User: The target is bacterial kynurenine formamidase: MSRRIVDLTLPIRAHFRWRVERSRTGDFARGDIFEITQLRFPVHAFTHMDSPRHFVPDGPTTSDIPLSATIGEAAVIDLADVGPMTAIESGRLAERAGHVRRGDIVLLRTGWYARRSIDDPAFWLEAPWLERDAAVWLRDRGVRACGFDFPQDYTIRFLLAGEVRPREEHVTHFELLAHGVILIEYLTNTLQLVSPRVEFFALPLFVPDADGAPVRAIAWEAEGSA

The starting design is an 82-residue minibinder: MTPEQRRRHIRKVLDNFDYLLEQAEKDPDSKLLKRLARMVKRNLDKLMEQIKDSEHPENIENRKMYKKILKDHNAEGLEKED

A model of the two together, with the target as the first chain:
């Protein structure tokens, strides 16, 4: 049985939005016998998992989320036809999601990363977004986690400017995360997935009591599956 | 938002603004980075107006930090460009 691994993870590197501090405390160029790298960056940056604590006071942390919440069978919902500045509504999901089962992880694939660079403000400012009815639709279908390859909430535009918005306007946080549906944000390479169902892994770094964590996200799929 | 929450929020936006201006200086051809910097500045101008008469030490520092960031990056007139 031939299988392939698709790496769905953004590299952690210098970025205009997500401040990354990278230094060496051990460096061969200075005559040290080890290279030792230190990183400092927000856990809600690049490919990462949100826990409910991110949005719900006293909510579950990454320590409280079982690994099975983000490991297992995932349905890929094809949204590659969605253009810039376009709302994704429940009707569009309903048309594309006949293969979604209760308890699934779902991956919402727009391919946005191929149309706007993650290194450019346009990735956020011009993105499609998930409407409230679409988020509720996913929750009502019993999904346990949602993965996104685009900045899925309209409010990201205000957040980039440092504006505070009412809690209910953060649609996927309010309708999904606050109801225990885990969010996996900033997936990439999703257009490489050929199967409508894959085995998905988003393994968070074990940071006790954290509101989120960086993940290495991958999918296993059979080559030539049909 | 409580006054304490506002003081902390302003500090975070100031830190982000300083960093964003550095990024825009490293990529001077990016019209979108400059546009984002103008959006952040407009928000900071509103926030500074909200605290203009505050005598709280953290807000005194927030106002000083904003003036320093604007001076260090020559950004006092940033929003006047299209």
């Amino acid at each position: 049985m031939s299988r392939r691994i698709v790496d769905l993870t953004l590299p952690i590197r210098a970025h205009f939005r997500w401040r990354v501090e990278r230094s060496r405390t051990g460096d061969f160029a200075r005559g040290d016998i080890f290279e030792i790298t230190q990183l400092r960056f927000p856990v809600h940056a690049f490919t990462h998992m949100d826990s409910p604590r991110h949005f719900v006071p006293d909510g579950p942390t990454t320590s409280d989320i079982p690994l099975s919440a983000t490991i297992g069978e995932a349905a890929v919902i094809d949204l590659a036809d969605v253009g810039p500045m376009t709302a994704i509504e429940s009707g569009r999901l309903a048309e594309r999601a006949g293969h979604v089962r209760r308890g699934d992880i779902v991956l919402l694939r727009t391919g946005w990363y191929a149309r706007r660079s993650i290194d450019d403000p346009a990735f956020w400012l011009e993105a499609p977004w998930l409407e409230r009815d679409a988020a509720v639709w996913l929750r009502d279908r019993g999904v346990r986690a949602c993965g996104f390859d685009f900045p899925q909430d309209y409010t990201i535009r205000f957040l980039l400017a440092g504006e505070v918005r009412p809690r209910e306007e953060h649609v996927t946080h309010f309708e999904l995360l606050a109801h225990g549906v885990i969010l996996i944000e900033y997936l990439t390479n999703t257009l490489q997935l050929v199967s409508p169902r894959v085995e998905f892994f988003a393994l968070p770094l074990f940071v006790p009591d954290a509101d989120g964590a960086p993940v290495r996200a991958i999918a296993w799929e059979a080559e030539g599956s049909a | 938002m409580t006054p304490e929450q506002r003081r902390r929020h302003i500090r975070k936006v100031l830190d982000n603004f300083d960093y964003l201006l550095e990024q825009a200086e490293k990529d001077p051809d990016s019209k979108l980075l400059k546009r984002l910097a103008r959006m952040v500045k407009r928000n900071l101008d509103k926030l500074m107006e909200q605290i203009k008469d505050s005598e709280h030490p953290e807000n005194i520092e927030n106002r000083k930090m904003y003036k320093k960031i604007l001076k260090d990056h020559n950004a006092e007139g940033l929003e006047k460009e299209d």

How does it sit on the target?

Model: It binds in the model mainly through two helices. Binder Tyr19, Gln23, Leu33 and Leu36 gather around target Phe16, while binder Leu32 and Leu33 meet target Pro121. Binder Met1, His9, Val13, Leu36, Met39, Val40 and Asn43 cover the target stretch from Leu160 to Val164. His9, Tyr19 and Asn43 also hydrogen-bond to the target's backbone. All structures and outcomes here are computed, and none has been confirmed by experiment.

User: What does L36F do in the first round?

Model: Predicted affinity falls relative to the reference, meaning the best design so far. Leu36, on binder helix 2, rests against target Phe16 and Leu160. Phenylalanine keeps both and reaches target Pro121, so the ring may fit awkwardly despite touching more.

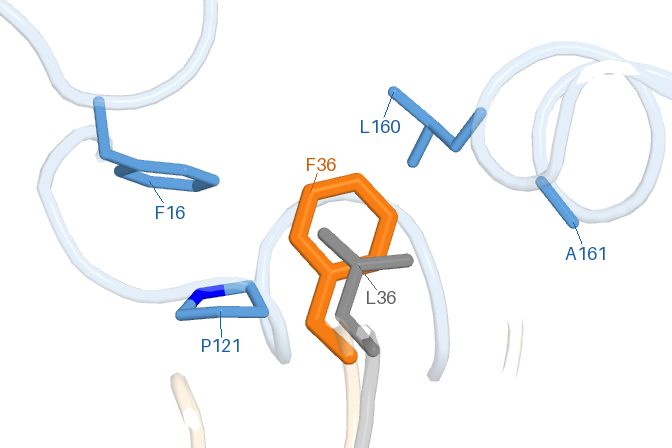
L36F, with the old side chain in gray, the new one in orange, and target Phe16, Pro121, Leu160 and Ala161 in blue. In every panel, a dashed line is a polar contact in that particular model; the text follows the consensus of the predictions, so the two can differ.

User: And L36S, at the same position?

Model: Computed binding goes down sharply, and the model cannot place the binder reliably. Small, polar serine probably leaves target Phe16 and Leu160 without the hydrophobic cover that leucine provides.

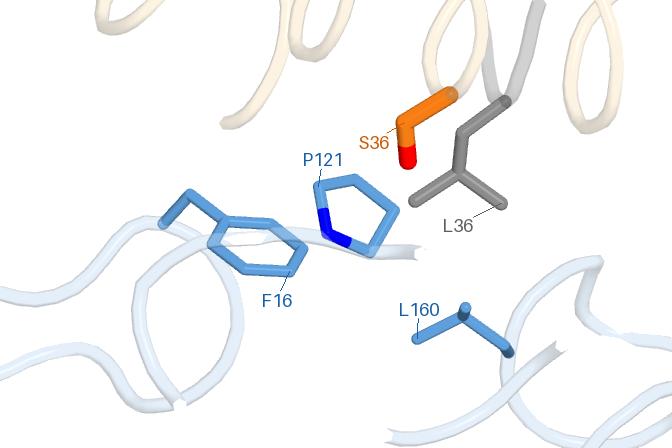
L36S beside target Phe16, Pro121 and Leu160.

User: What about L33Y, a turn earlier on that helix?

Model: This variant is less likely to bind, by the model. Binder Leu33 lies against target Phe16 and Pro121, whereas tyrosine leaves the binder's placement uncertain. Its bulk or its hydroxyl may suit that nonpolar patch poorly.

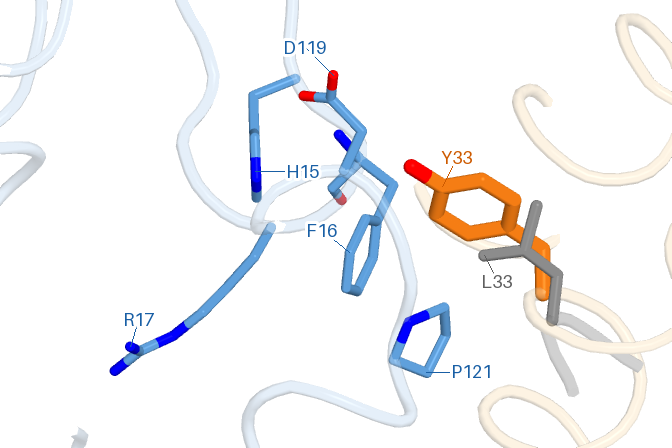
L33Y laid onto the earlier design's pose, near target His15, Phe16, Arg17, Asp119 and Pro121.

User: How does N43K fare?

Model: Predicted affinity falls. Asn43, on binder helix 2, hydrogen-bonds to the backbone of target Ala161 and Gly162. Lysine touches target Gly162 and Glu163 without those bonds, and binder Met1 and His9 lose target Val164. The long, charged side chain may unsettle this end of the interface.

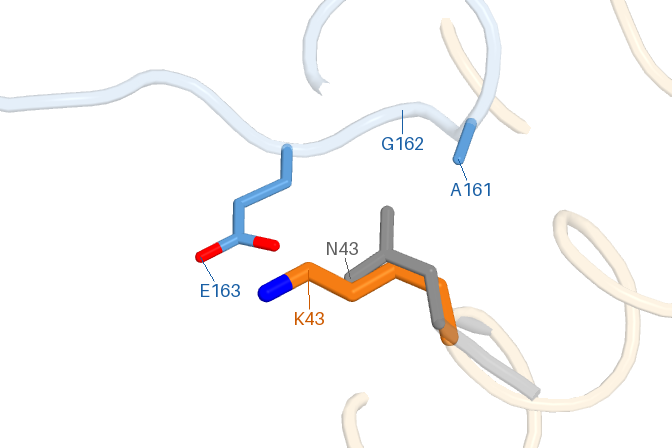
N43K with target Ala161, Gly162 and Glu163.

User: What happens with L20N, on helix 1?

Model: Computed binding goes down. Both leucine and asparagine only graze target Phe16, so the contacts do not explain it. Asparagine's weaker tendency to form a helix could contribute.

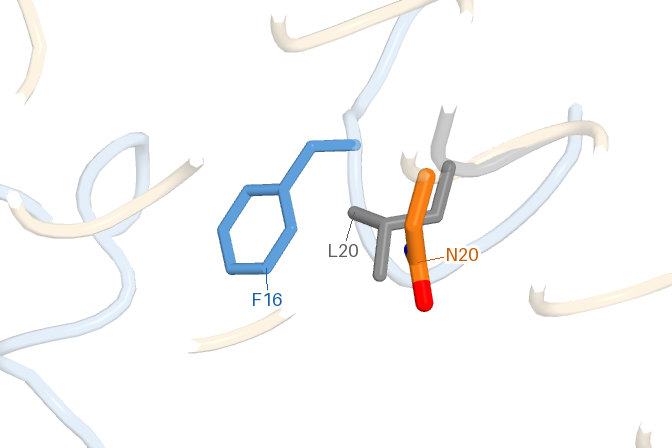
L20N near target Phe16.

User: What does N43Y do?

Model: It makes the design far less likely to bind, by the model. No dependable arrangement emerges for the complex. A large ring probably cannot fit where asparagine approaches the backbone of target Ala161 and Gly162.

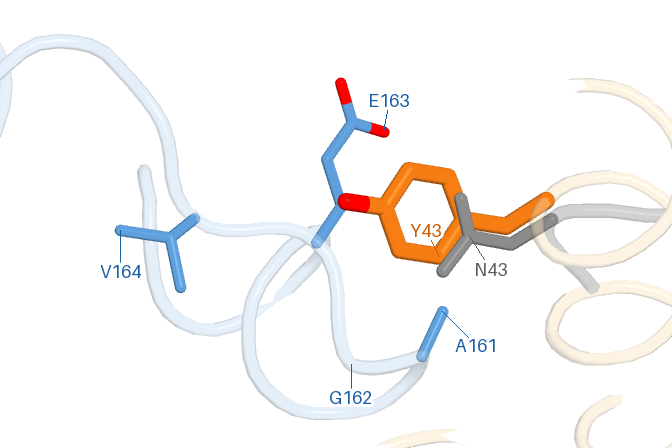
N43Y alongside target Ala161, Gly162, Glu163 and Val164.

User: And V40D?

Model: Predicted affinity falls steeply. Val40, on binder helix 2, makes a nonpolar contact with target Ala161, and with aspartate the model finds no settled pose. Burying a negative charge against alanine is likely costly.

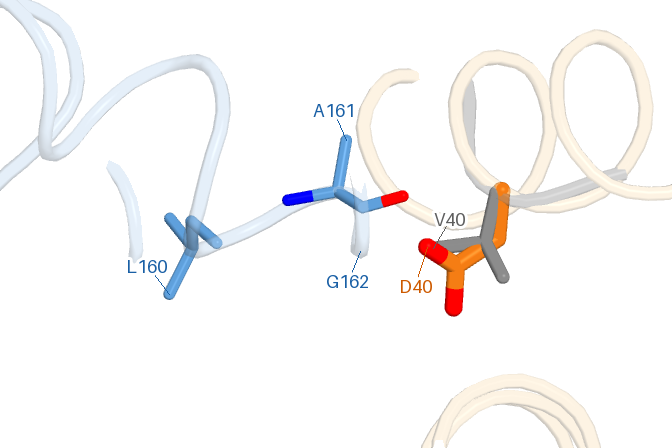
V40D with target Leu160, Ala161 and Gly162.

User: What comes of Q23W?

Model: Computed binding goes up, and this design becomes the reference. Gln23, on binder helix 1, touches only target Phe16. Tryptophan spreads across target Ala14, His15 and Phe16 and hydrogen-bonds to the His15 backbone. Its broad ring appears to cover this loop more fully.

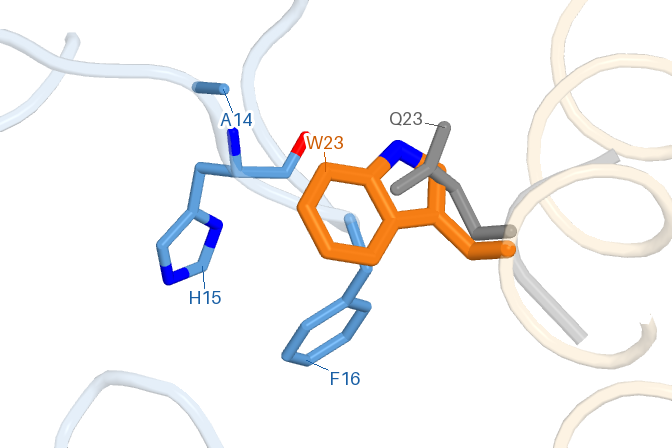
Q23W beside target Ala14, His15 and Phe16.

User: With Q23W carried forward, what does N59E do?

Model: Predicted affinity stays about level, so the replacement is not kept. Neither side chain at this site on binder helix 3 has a lasting contact with the target.

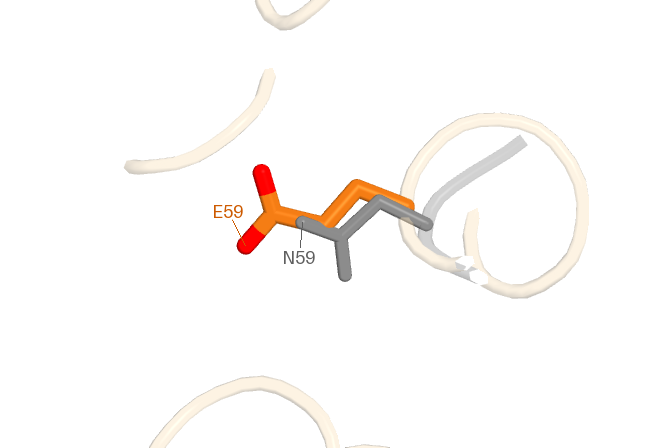
N59E, with no target residue close enough to draw.

User: How about L33F?

Model: The design is about as likely to bind, by the model, and Leu33 stays. Phenylalanine meets target Phe16 and Pro121 just as leucine does. A ring evidently fits, which suggests tyrosine's hydroxyl as the earlier problem, although that round uses a different reference.

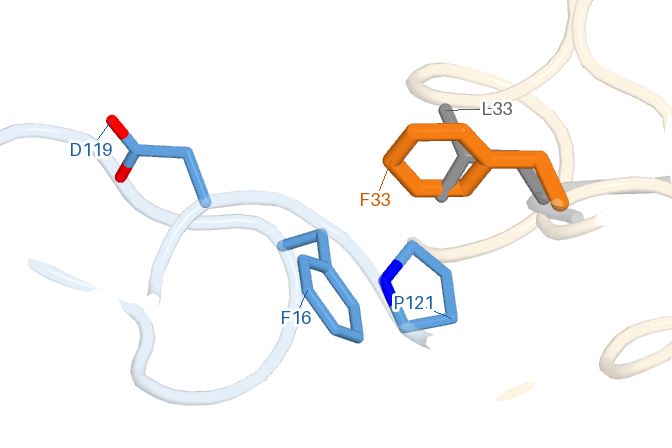
L33F near target Phe16, Asp119 and Pro121.

User: And D18E?

Model: Computed binding is essentially unchanged, and the reference stands. This replacement on binder helix 1 preserves the negative charge, and neither residue engages the target consistently.

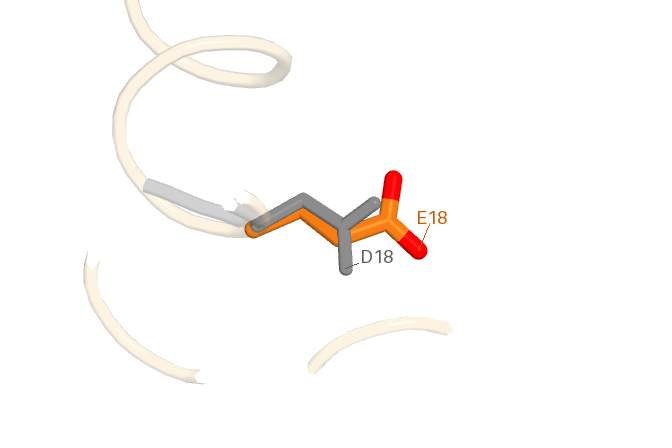
D18E, with no target residue near enough to be shown.

User: What does L36F do now that the binder has Trp23?

Model: Predicted affinity falls a long way. In this reference, binder Leu36 already touches target Phe16, Pro121 and Leu160, and phenylalanine has the same partners. Binder His9 even adds packing against target Gly162, so the contacts leave the drop unexplained. Crowding around target Phe16 is one possibility.

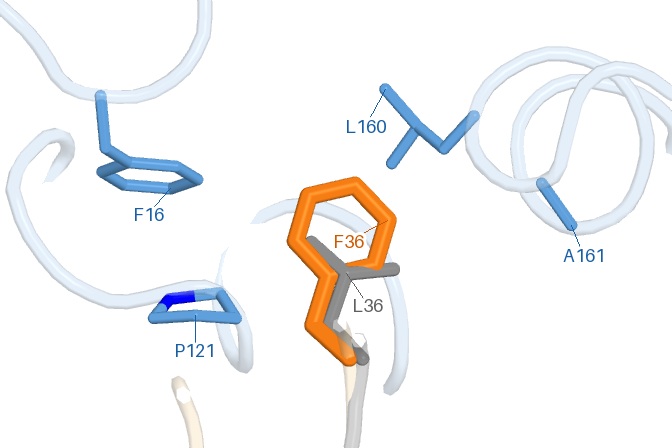
L36F among target Phe16, Pro121, Leu160 and Ala161.

User: What is the effect of N43Q?

Model: Computed binding holds about steady, so the binder retains Asn43. Glutamine lies along target Ala161, Gly162 and Glu163 without asparagine's backbone hydrogen bonds. Those bonds therefore seem dispensable, and a neutral side chain of modest size may be what matters.

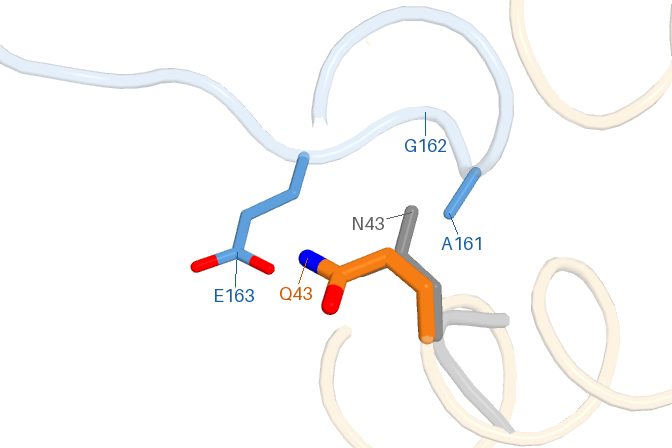
N43Q next to target Ala161, Gly162 and Glu163.

User: How does L32G fare?

Model: Predicted affinity rises sharply, and L32G joins Q23W in the reference. Leu32, on binder helix 2, leans on target Pro121 and Ala122, while glycine just skims target Asp120 and Pro121. Binder Arg35, however, now meets target Leu125 and forms a salt bridge with target Glu126. Removing the side chain may let the helix settle so that the arginine can reach them.

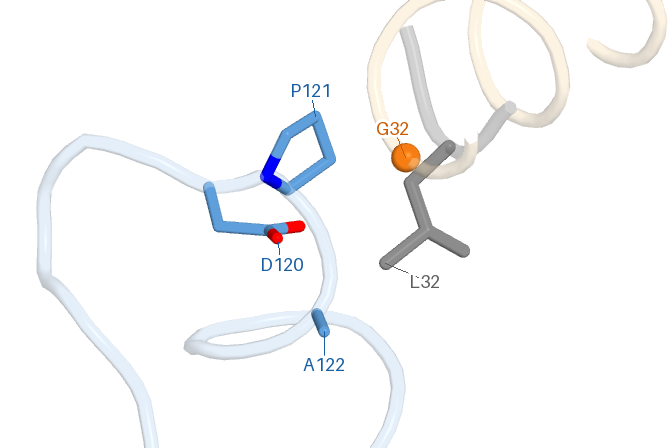
L32G with target Asp120, Pro121 and Ala122.

User: From that reference, what about D15K?

Model: Computed binding hardly moves, and the replacement is dropped. Asp15, on binder helix 1, only brushes target Arg19, and lysine has no regular partner on the target. Charge seems to matter little at this edge.

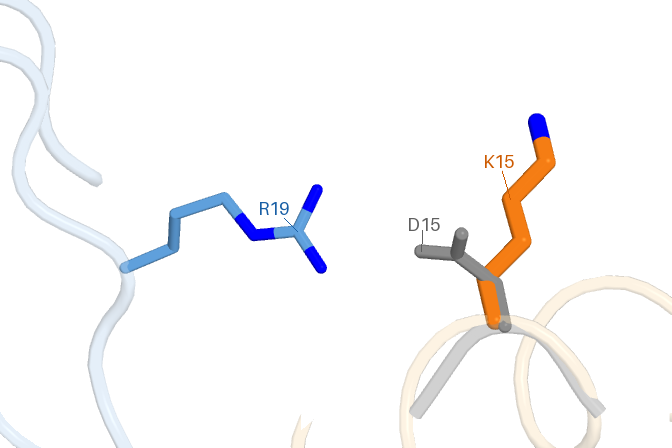
D15K near target Arg19.

User: And L36Q?

Model: By the model, this design is less likely to bind. Glutamine keeps leucine's contacts with target Pro121 and Leu160 and adds a hydrogen bond to the Leu160 backbone. But it loses target Phe16, and binder Met39 loses target Ala161. The new bond apparently does not repay the lost hydrophobic contact.

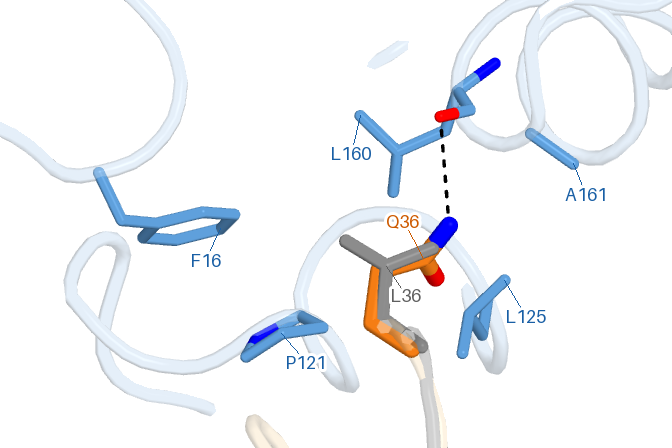
L36Q among target Phe16, Pro121, Leu125, Leu160 and Ala161.

User: Which design is best overall?

Model: The one carrying Q23W and L32G. Its predicted affinity is far above the starting design's, and its interface is modelled with confidence.

Its sequence is: MTPEQRRRHIRKVLDNFDYLLEWAEKDPDSKGLKRLARMVKRNLDKLMEQIKDSEHPENIENRKMYKKILKDHNAEGLEKED

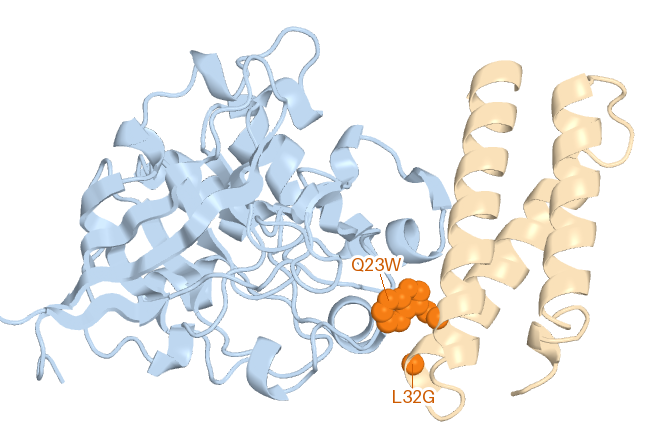
The whole final complex, with the target in pale blue, the binder in pale orange and the side chains that differ from the start as orange spheres.

User: What does this target want from a binder?

Model: The predictions favor well-fitted hydrophobic cover for target Phe16, Pro121, Leu160 and Ala161. On the binder, that means tryptophan at 23, leucine or phenylalanine at 33, leucine at 36 and valine at 40. Trp23's hydrogen bond is absent from the final model, so its broad contact looks like the steadier feature. They also favor a neutral amide at 43 and glycine at 32, with binder Arg35 reaching target Glu126.

Binder His9 and Tyr19 supply hydrogen bonds to the target backbone, and binder Met1, Val13 and Met39 add nonpolar contact, though no round tests them. The replacements at binder positions 15, 18 and 59 make little difference.

The predictions argue against phenylalanine or polar residues at 36, tyrosine at 33, aspartate at 40, lysine or tyrosine at 43, and asparagine in place of binder Leu20.